Substitutions in an antibody Fv against a phage tail assembly chaperone

The target is phage tail assembly chaperone protein, E, or 41 or 14, from Methanosarcinaceae.

Target sequence: MSSDIMKDFDTIAPVKRVARIGGEEVDVSVFSTRATLKLIDMTDSPEKIQNLENGKNIESFVEVVATACRRSNPKITADWLMDNVDMFTLVEFSKFVLEPIILKLEEIKPAEDSEKNCQ

Starting Fv, numbered sequentially along each chain: VH: QVQLVQSGAEVKKPGASVKVSCKAFGYTFALYQIHWVRQAPGQGLEWVGWIYASNGKTNYAQKFQGRVTMTRDTSISTAYMELSRLRSDDTAVYYCARHFLFFPVLDIWGQGTMVTVSS VL: DIQMTQSPSSVSASVGDRVTIACRASESVSKFLNWYQQRPGKAPQLLIYAATFLQSGVPSRFSGSGSGTDFTLTINSLQPEDFATYYCQQYYRLPFTFGGGTKLEIK

Computed backbone of the complex, before any changes:
Amino acid sequence: MSSDIMKDFDTIAPVKRVARIGGEEVDVSVFSTRATLKLIDMTDSPEKIQNLENGKNIESFVEVVATACRRSNPKITADWLMDNVDMFTLVEFSKFVLEPIILKLEEIKPAEDSEKNCQ
Amino acid sequence: QVQLVQSGAEVKKPGASVKVSCKAFGYTFALYQIHWVRQAPGQGLEWVGWIYASNGKTNYAQKFQGRVTMTRDTSISTAYMELSRLRSDDTAVYYCARHFLFFPVLDIWGQGTMVTVSS
Amino acid sequence: DIQMTQSPSSVSASVGDRVTIACRASESVSKFLNWYQQRPGKAPQLLIYAATFLQSGVPSRFSGSGSGTDFTLTINSLQPEDFATYYCQQYYRLPFTFGGGTKLEIK
Repeated sequence: MSSDIMKDFDTIAPVKRVARIGGEEVDVSVFSTRATLKLIDMTDSPEKIQNLENGKNIESFVEVVATACRRSNPKITADWLMDNVDMFTLVEFSKFVLEPIILKLEEIKPAEDSEKNCQ
Repeated sequence: QVQLVQSGAEVKKPGASVKVSCKAFGYTFALYQIHWVRQAPGQGLEWVGWIYASNGKTNYAQKFQGRVTMTRDTSISTAYMELSRLRSDDTAVYYCARHFLFFPVLDIWGQGTMVTVSS
Repeated sequence: DIQMTQSPSSVSASVGDRVTIACRASESVSKFLNWYQQRPGKAPQLLIYAATFLQSGVPSRFSGSGSGTDFTLTINSLQPEDFATYYCQQYYRLPFTFGGGTKLEIK
């Protein structure tokens, strides 16, 4: 009597995370690989981060947030967020959306984070 | 409660190095950049640089290039600033402050670490 | 680097007074300007971001205005806890730079 091995990856989903913003409801419980990869690409050099801070590529950052929203509510585009949500609210919403992605990235980089091997 | 707690005061001689720590409590450390800002006695604020906690990327003010190194250990939610080849005009209170990635608002500051450089 | 110039460098005022502090950038910083309050012996605290928006928990007697190169922090009806040093800071372009500060003293 051997046991089969099955792992149901559909049950790995995190706690439900739902937000209301600009009169729209969005479920950001599950992040696509696309949103994760966009975040990594956008933050992989000091120059890219610096350009976001000076506003040159803020729309690219908002696109990452919108990408995380797209599966649940396709009305929430980068343009919609930029046009319909004040800057303070957009900052707080972005923190809410990005936190699970960032925590997952911490889990998969243990050796490189602690000792500055990249310096 | 959200806070940044810094290491204690340091007294150093010219030519030495100092390493100041900044430990985060009550929030997701990896979401934020940590900025370092110093204030010489009786003077204003001077930006030293930032580190992005998630991936360790840094940006330093030109004045400090070659003398400053910023690092972090995400497992203990702590950022570090090391300043080498100290001279008397490096005497200052050194603050850490957090800022959310793309909206550079320094909303929470550490209590400051006095570094005194004297012969 | 973008130079930030504050005026006046100090001002004496009484509780209940209205005070205006000016900040000028050496080139346009659009609305990317913050104001900080620093009480003696304490770290700075954020008051206003993006030139005009009050940080959470900041009393409504504080207001910010301006765009481009000229910015103003106004404090209406000064309270005893408002006697501190105030700094503007641009975040339009690295390196971030601060104004020289304005010390607000009790008269």

All structures and changes in binding are computed, not measured.

Here heavy-chain F103I sharply lowers predicted binding relative to the starting Fv, the first template. Phe103, in CDR-H3, lies against target Ile58, Phe61, Met87, Leu90 and Val91, whereas the candidate cannot be placed reliably. The smaller, branched isoleucine probably covers this hydrophobic patch less well. The template stays.

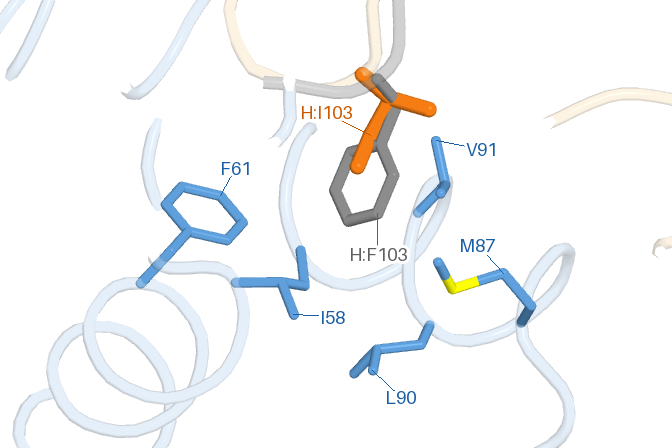
Heavy-chain F103I, with the old side chain gray, the new one orange, and target Ile58, Phe61, Met87, Leu90 and Val91 blue. Throughout, dashed lines are the polar contacts of just the one model drawn; only those that persist from model to model count as bonds in the text.

With heavy-chain F102L and light-chain Y91S, the Fv is predicted to bind far more loosely. Heavy-chain Phe102 contacts target Thr43, Leu52 and Phe61, while light-chain Tyr91 only grazes target Glu53 and Asn54. No dependable complex emerges, and the loss cannot be assigned to either substitution alone. Neither is kept.

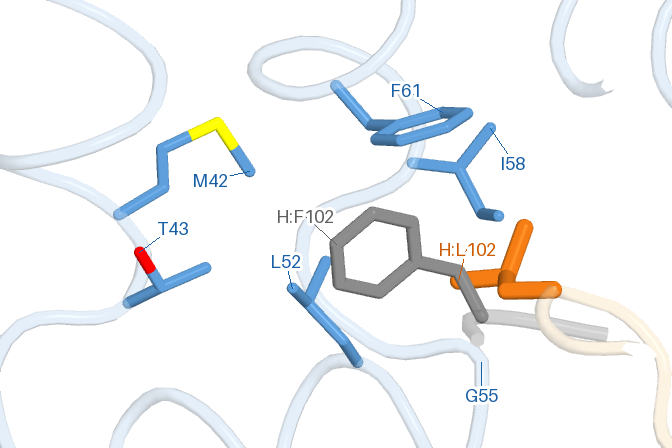
Heavy-chain F102L near target Thr43, Leu52 and Phe61.

The next candidate is heavy-chain F100E/F103L, a far looser binder than the template in the prediction. Phe100 of CDR-H3 rests on target Phe61, Val91, Ser94 and Lys95. Glutamate could in principle pair with that lysine, but the candidate has no trustworthy pose. Removing both rings and putting a charge beside nonpolar surface may be too costly. The template stays.

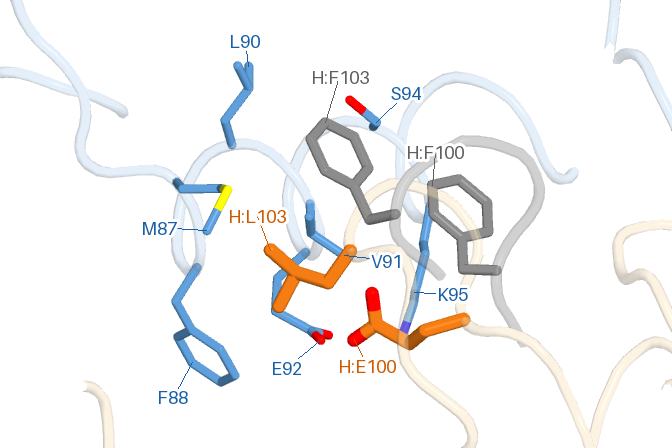
Heavy-chain F100E/F103L laid onto the template's pose, with target Met87, Val91, Ser94 and Lys95.

Here heavy-chain Q33F raises predicted binding. In CDR-H1, Gln33 hydrogen-bonds to target Glu53; Phe33 instead meets target Ile49, and the pose shifts. Heavy-chain Ser54 and Lys57 gain hydrogen bonds to target Glu106 and the Asp44 backbone, respectively, and heavy-chain Leu101 reaches target Phe61, although some packing is lost elsewhere. The nonpolar contact and the new seating seem to outweigh the old hydrogen bond. This candidate becomes the template.

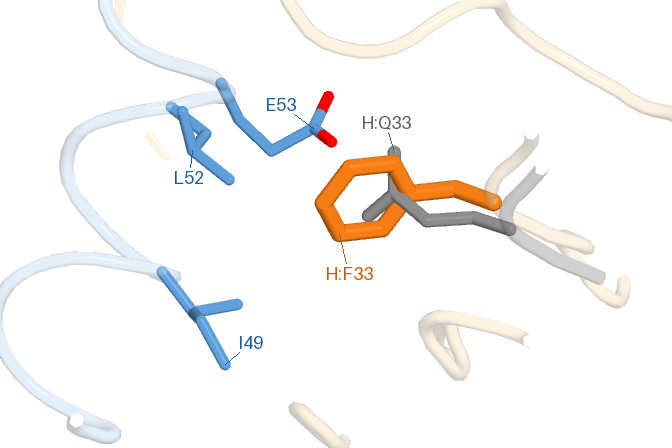
Heavy-chain Q33F near target Ile49, Leu52 and Glu53.

With heavy-chain F33Y/L101I, the Fv is expected to bind far more loosely. In the template these positions touch target Ile49 and Phe61, respectively; the candidate's placement is uncertain. The added hydroxyl may sit poorly against nonpolar surface, or the beta-branched isoleucine may disturb CDR-H3. Both substitutions are dropped.

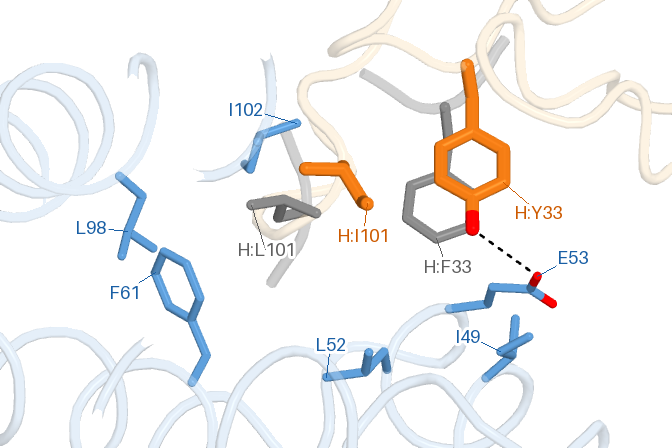
Heavy-chain F33Y/L101I near target Ile49, Phe61 and Leu98.

Heavy-chain A30F/F100L is evaluated next, and is modelled as a much looser binder than the template. Heavy-chain Ala30 sits against target Glu106, and heavy-chain Phe100 against target Val91, Ser94 and Lys95. Without a reliable new pose, crowding at position 30 and loss of the flat ring at 100 are both plausible causes. The template stays.

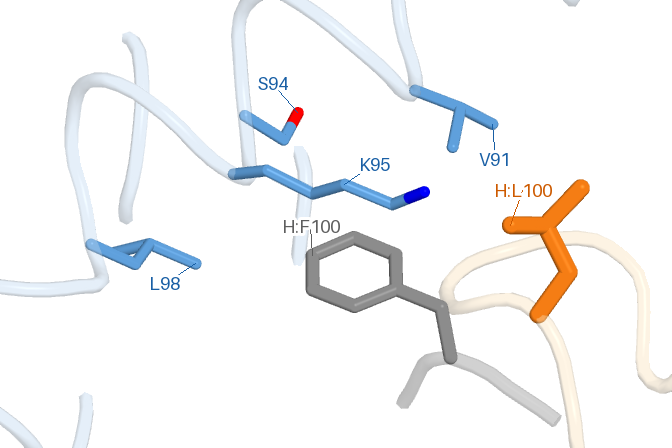
Heavy-chain F100L laid onto the template's pose, with target Val91, Ser94, Lys95 and Leu98.

Here heavy-chain S54L with light-chain Y91S raises computed binding. In CDR-H2, Ser54 hydrogen-bonds to target Glu106 and, through the backbone, Lys109. Leu54 instead nestles against target Leu105 and Glu106, and heavy-chain Leu31 regains a contact with target Leu98. Light-chain residue 91 stays marginal, now brushing target Leu52 in place of Glu53. Hydrophobic packing along the target helix is a plausible source of the gain, though the substitutions are not tested apart. Both enter the template.

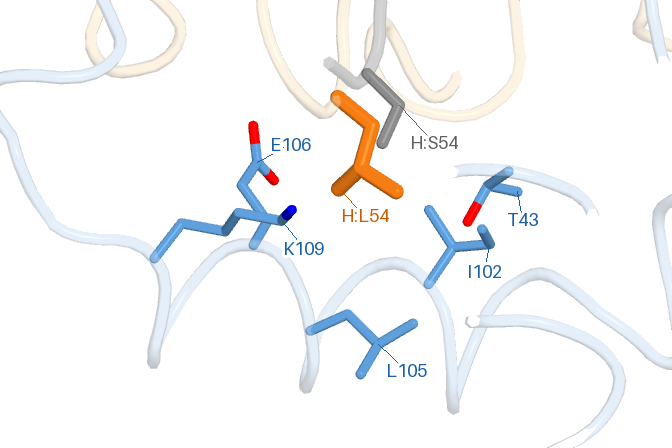
Heavy-chain S54L near target Leu105, Glu106 and Lys109.

With heavy-chain F103M and light-chain Y49K, predicted binding is far looser. Heavy-chain Phe103 covers target Met87 and Val91, and Tyr49 of the light-chain framework skims target Phe88. The candidate finds no convincing pose. Flexible methionine may be a poor stand-in for the ring, and lysine brings charge to a nonpolar neighborhood. Neither is kept.

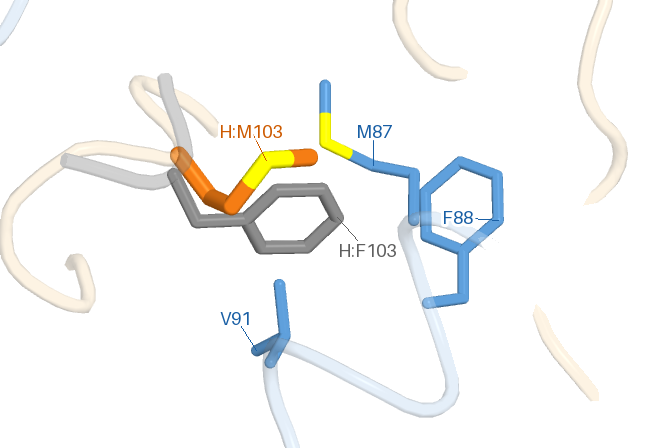
Heavy-chain F103M near target Met87, Phe88 and Val91.

The next candidate, heavy-chain P104F, is predicted to be a looser binder than the template. Pro104 of CDR-H3 presses on target Leu52, whereas Phe104 only brushes target Asn54. Heavy-chain Trp50 also trades target Pro46 and Gln50 for Ile49. Proline may supply both a compact contact and a useful restraint on the loop, and it stays.

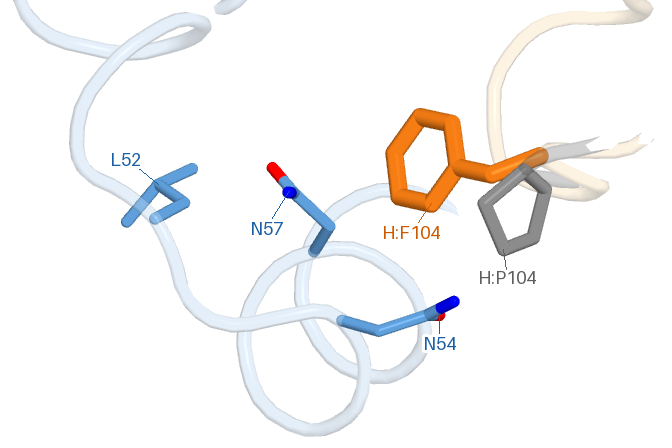
Heavy-chain P104F near target Leu52, Asn54 and Asn57.

Here heavy-chain T28I/L54I greatly lowers predicted binding. Thr28 of CDR-H1 hydrogen-bonds to target Glu99 and touches target Leu103, while heavy-chain Leu54 lies on target Leu105 and Glu106. The new complex is too uncertain to read. Isoleucine lacks the hydroxyl at 28 and branches closer to the backbone at 54, and either difference could matter. The template stays.

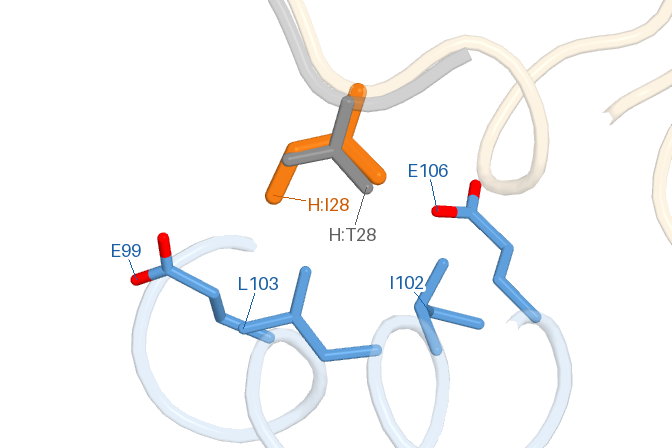
Heavy-chain T28I near target Glu99, Ile102 and Leu103.

With heavy-chain Y52M/H99S, the Fv is predicted to bind more tightly. In CDR-H2, Met52 keeps the tyrosine's contact with target Thr43 and adds target Pro46. In CDR-H3, His99 has no steady partner, and Ser99 just reaches target Gln50. The pose shifts so that Gln50 also meets heavy-chain Phe33 and forms a backbone hydrogen bond with heavy-chain Leu101, which leaves target Phe61. Heavy-chain Trp50 gains target Glu47. The smaller side chains may together let this part of the target settle closer. Both enter the template.

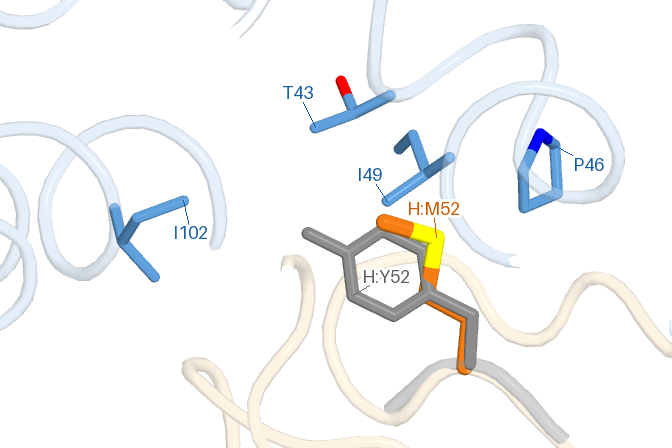
Heavy-chain Y52M near target Thr43, Pro46 and Ile49.

Next comes heavy-chain T28Q/L101Y, computed to be a looser binder than the template. Gln28 preserves the contacts with target Glu99 and Leu103. Tyr101 keeps the backbone bond to target Gln50 and adds target Phe61 and Ile102. However, neighboring heavy-chain Phe102 loses target Leu39, Met42 and Ile49 while gaining Val91, which suggests that the added bulk pushes it from a better seat. The pair is dropped.

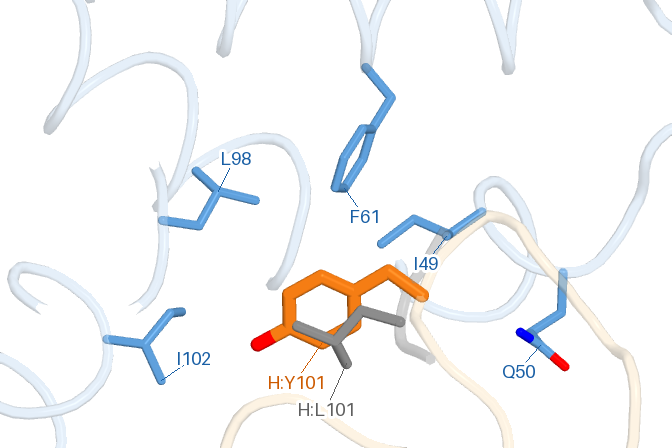
Heavy-chain L101Y near target Gln50, Phe61 and Ile102.

Here heavy-chain F33W/F102L sharply lowers modelled binding. Trp33 touches target Ile49 in place of Pro46 and Gln50. Heavy-chain Phe102 sits among target Leu39, Met42, Ile49, Phe61 and Leu98, of which leucine retains only Phe61. Heavy-chain Trp50 and Met52 both lose target Pro46, so the larger ring at 33 may pry this region apart, though its share is not isolated. The template stays.

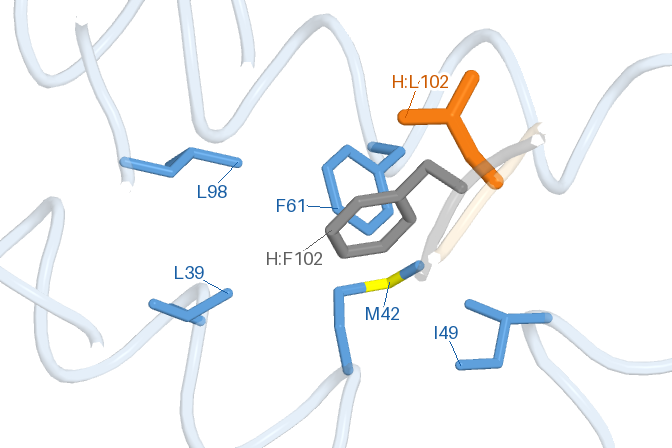
Heavy-chain F102L near target Leu39, Met42, Ile49, Phe61 and Leu98.

With light-chain Y49F, the Fv is predicted to bind about as well as the template. A glancing contact with target Phe88 becomes fuller packing, without a clear benefit. The hydroxyl appears dispensable, but the substitution is not carried forward.

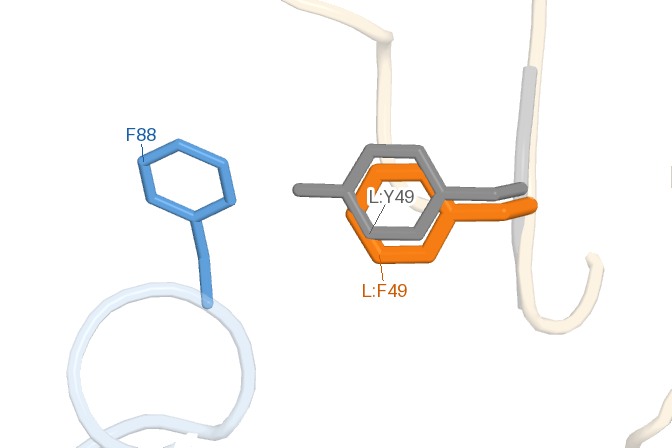
Light-chain Y49F beside target Phe88.

Heavy-chain F102L is now evaluated alone, and is expected to be about as tight a binder as the template. Leu102 trades the ring's broad contacts for target Ile58 and Phe61. Its loop neighbors may compensate: heavy-chain Leu101, Phe103 and Pro104 gain target Phe61, Ile58 and Gln50, respectively. This points to F33W, alone or in combination, as the trouble in F33W/F102L. The contacts do not explain the earlier loss alongside light-chain Y91S, which is also present here. The template keeps Phe102.

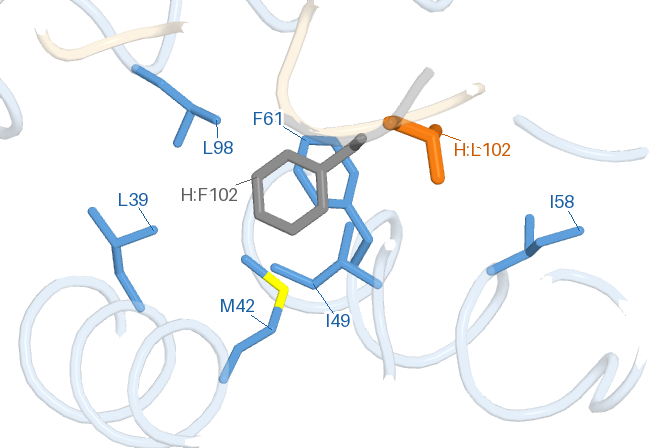
Heavy-chain F102L near target Met42, Ile49, Ile58 and Phe61.

Here heavy-chain Y32Q greatly lowers predicted binding. Tyr32 of CDR-H1 both hydrogen-bonds to target Lys95 and lies against it, and the candidate yields no reliable pose. Glutamine can form hydrogen bonds too, so the ring's shape and its support of the lysine probably matter. Tyrosine stays.

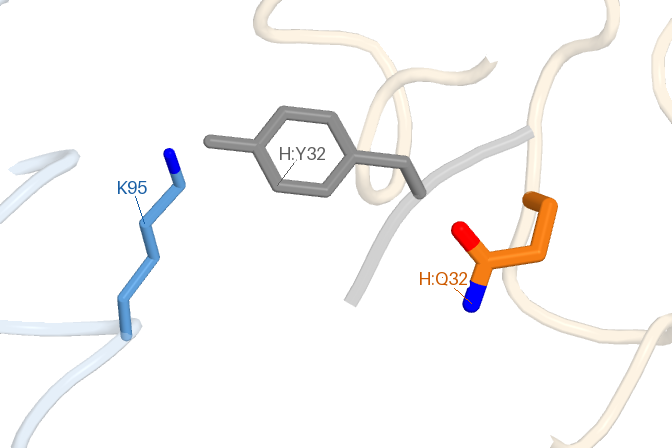
Heavy-chain Y32Q beside target Lys95.

With heavy-chain L31T/F103L, the Fv is modelled to bind far more loosely. Leu31 of CDR-H1 spans target Leu98, Glu99 and Ile102, but threonine reaches only Ile102. Heavy-chain Leu103 holds target Val91 and loses Met87, and heavy-chain Phe100 comes off target Val91. Thinner hydrophobic cover at both sites is a likely cause. Neither substitution is kept.

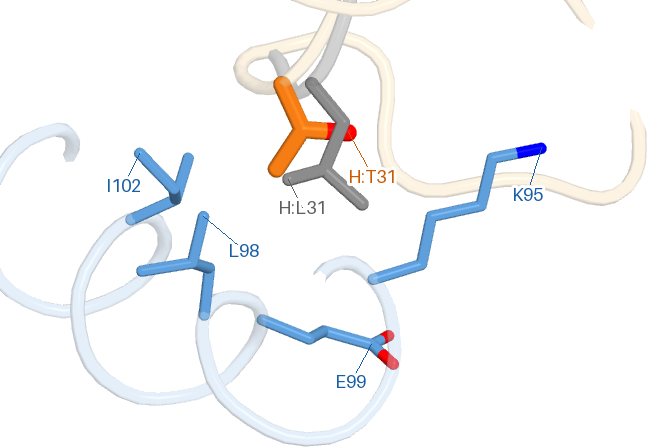
Heavy-chain L31T near target Leu98, Glu99 and Ile102.

The best design carries heavy-chain Q33F/Y52M/S54L/H99S and light-chain Y91S. It is predicted to bind far better than the starting Fv, with moderate confidence in the modelled interface.

Its sequence: VH: QVQLVQSGAEVKKPGASVKVSCKAFGYTFALYFIHWVRQAPGQGLEWVGWIMALNGKTNYAQKFQGRVTMTRDTSISTAYMELSRLRSDDTAVYYCARSFLFFPVLDIWGQGTMVTVSS VL: DIQMTQSPSSVSASVGDRVTIACRASESVSKFLNWYQQRPGKAPQLLIYAATFLQSGVPSRFSGSGSGTDFTLTINSLQPEDFATYYCQQSYRLPFTFGGGTKLEIK

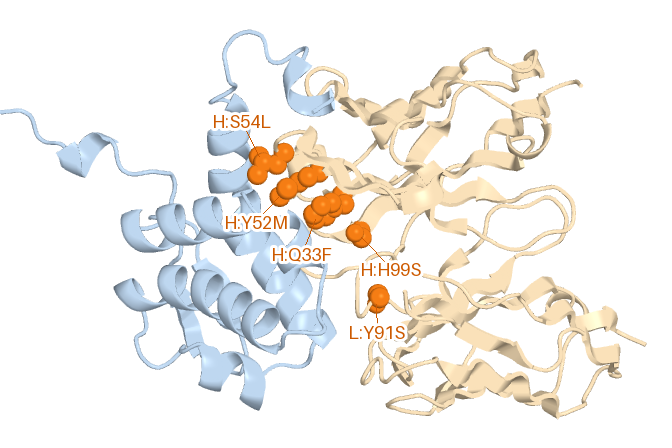
The final complex, with the target pale blue, the binder pale orange and side chains that differ from the start as orange spheres.

The predictions favor a binder that covers this target's nonpolar helical surfaces with well-fitted hydrophobic side chains. In CDR-H3, that means Phe100 against target Phe61, Val91 and Lys95, Phe103 against target Met87 and Val91, and Pro104 against target Leu52. Every candidate lacking Phe100 or Phe103 fares far worse, though only F103I is tested alone. Heavy-chain position 102 accepts phenylalanine or leucine in the final setting, and light-chain position 49 accepts tyrosine or phenylalanine.

Elsewhere on the heavy chain, the predictions favor Tyr32 at target Lys95 and phenylalanine at 33 near target Pro46 and Gln50. Paired substitutions also support leucine at 31 and 54 along the target helix from Leu98 to Glu106, Met52 together with a small residue at 99, and Thr28 as a hydrogen-bond partner for target Glu99. They argue against removing the rings at heavy-chain 32, 100 and 103, against a bulky residue at 104 and, less directly, against going beyond phenylalanine at 33 or leucine at 101, where a new contact can cost a neighbor its own.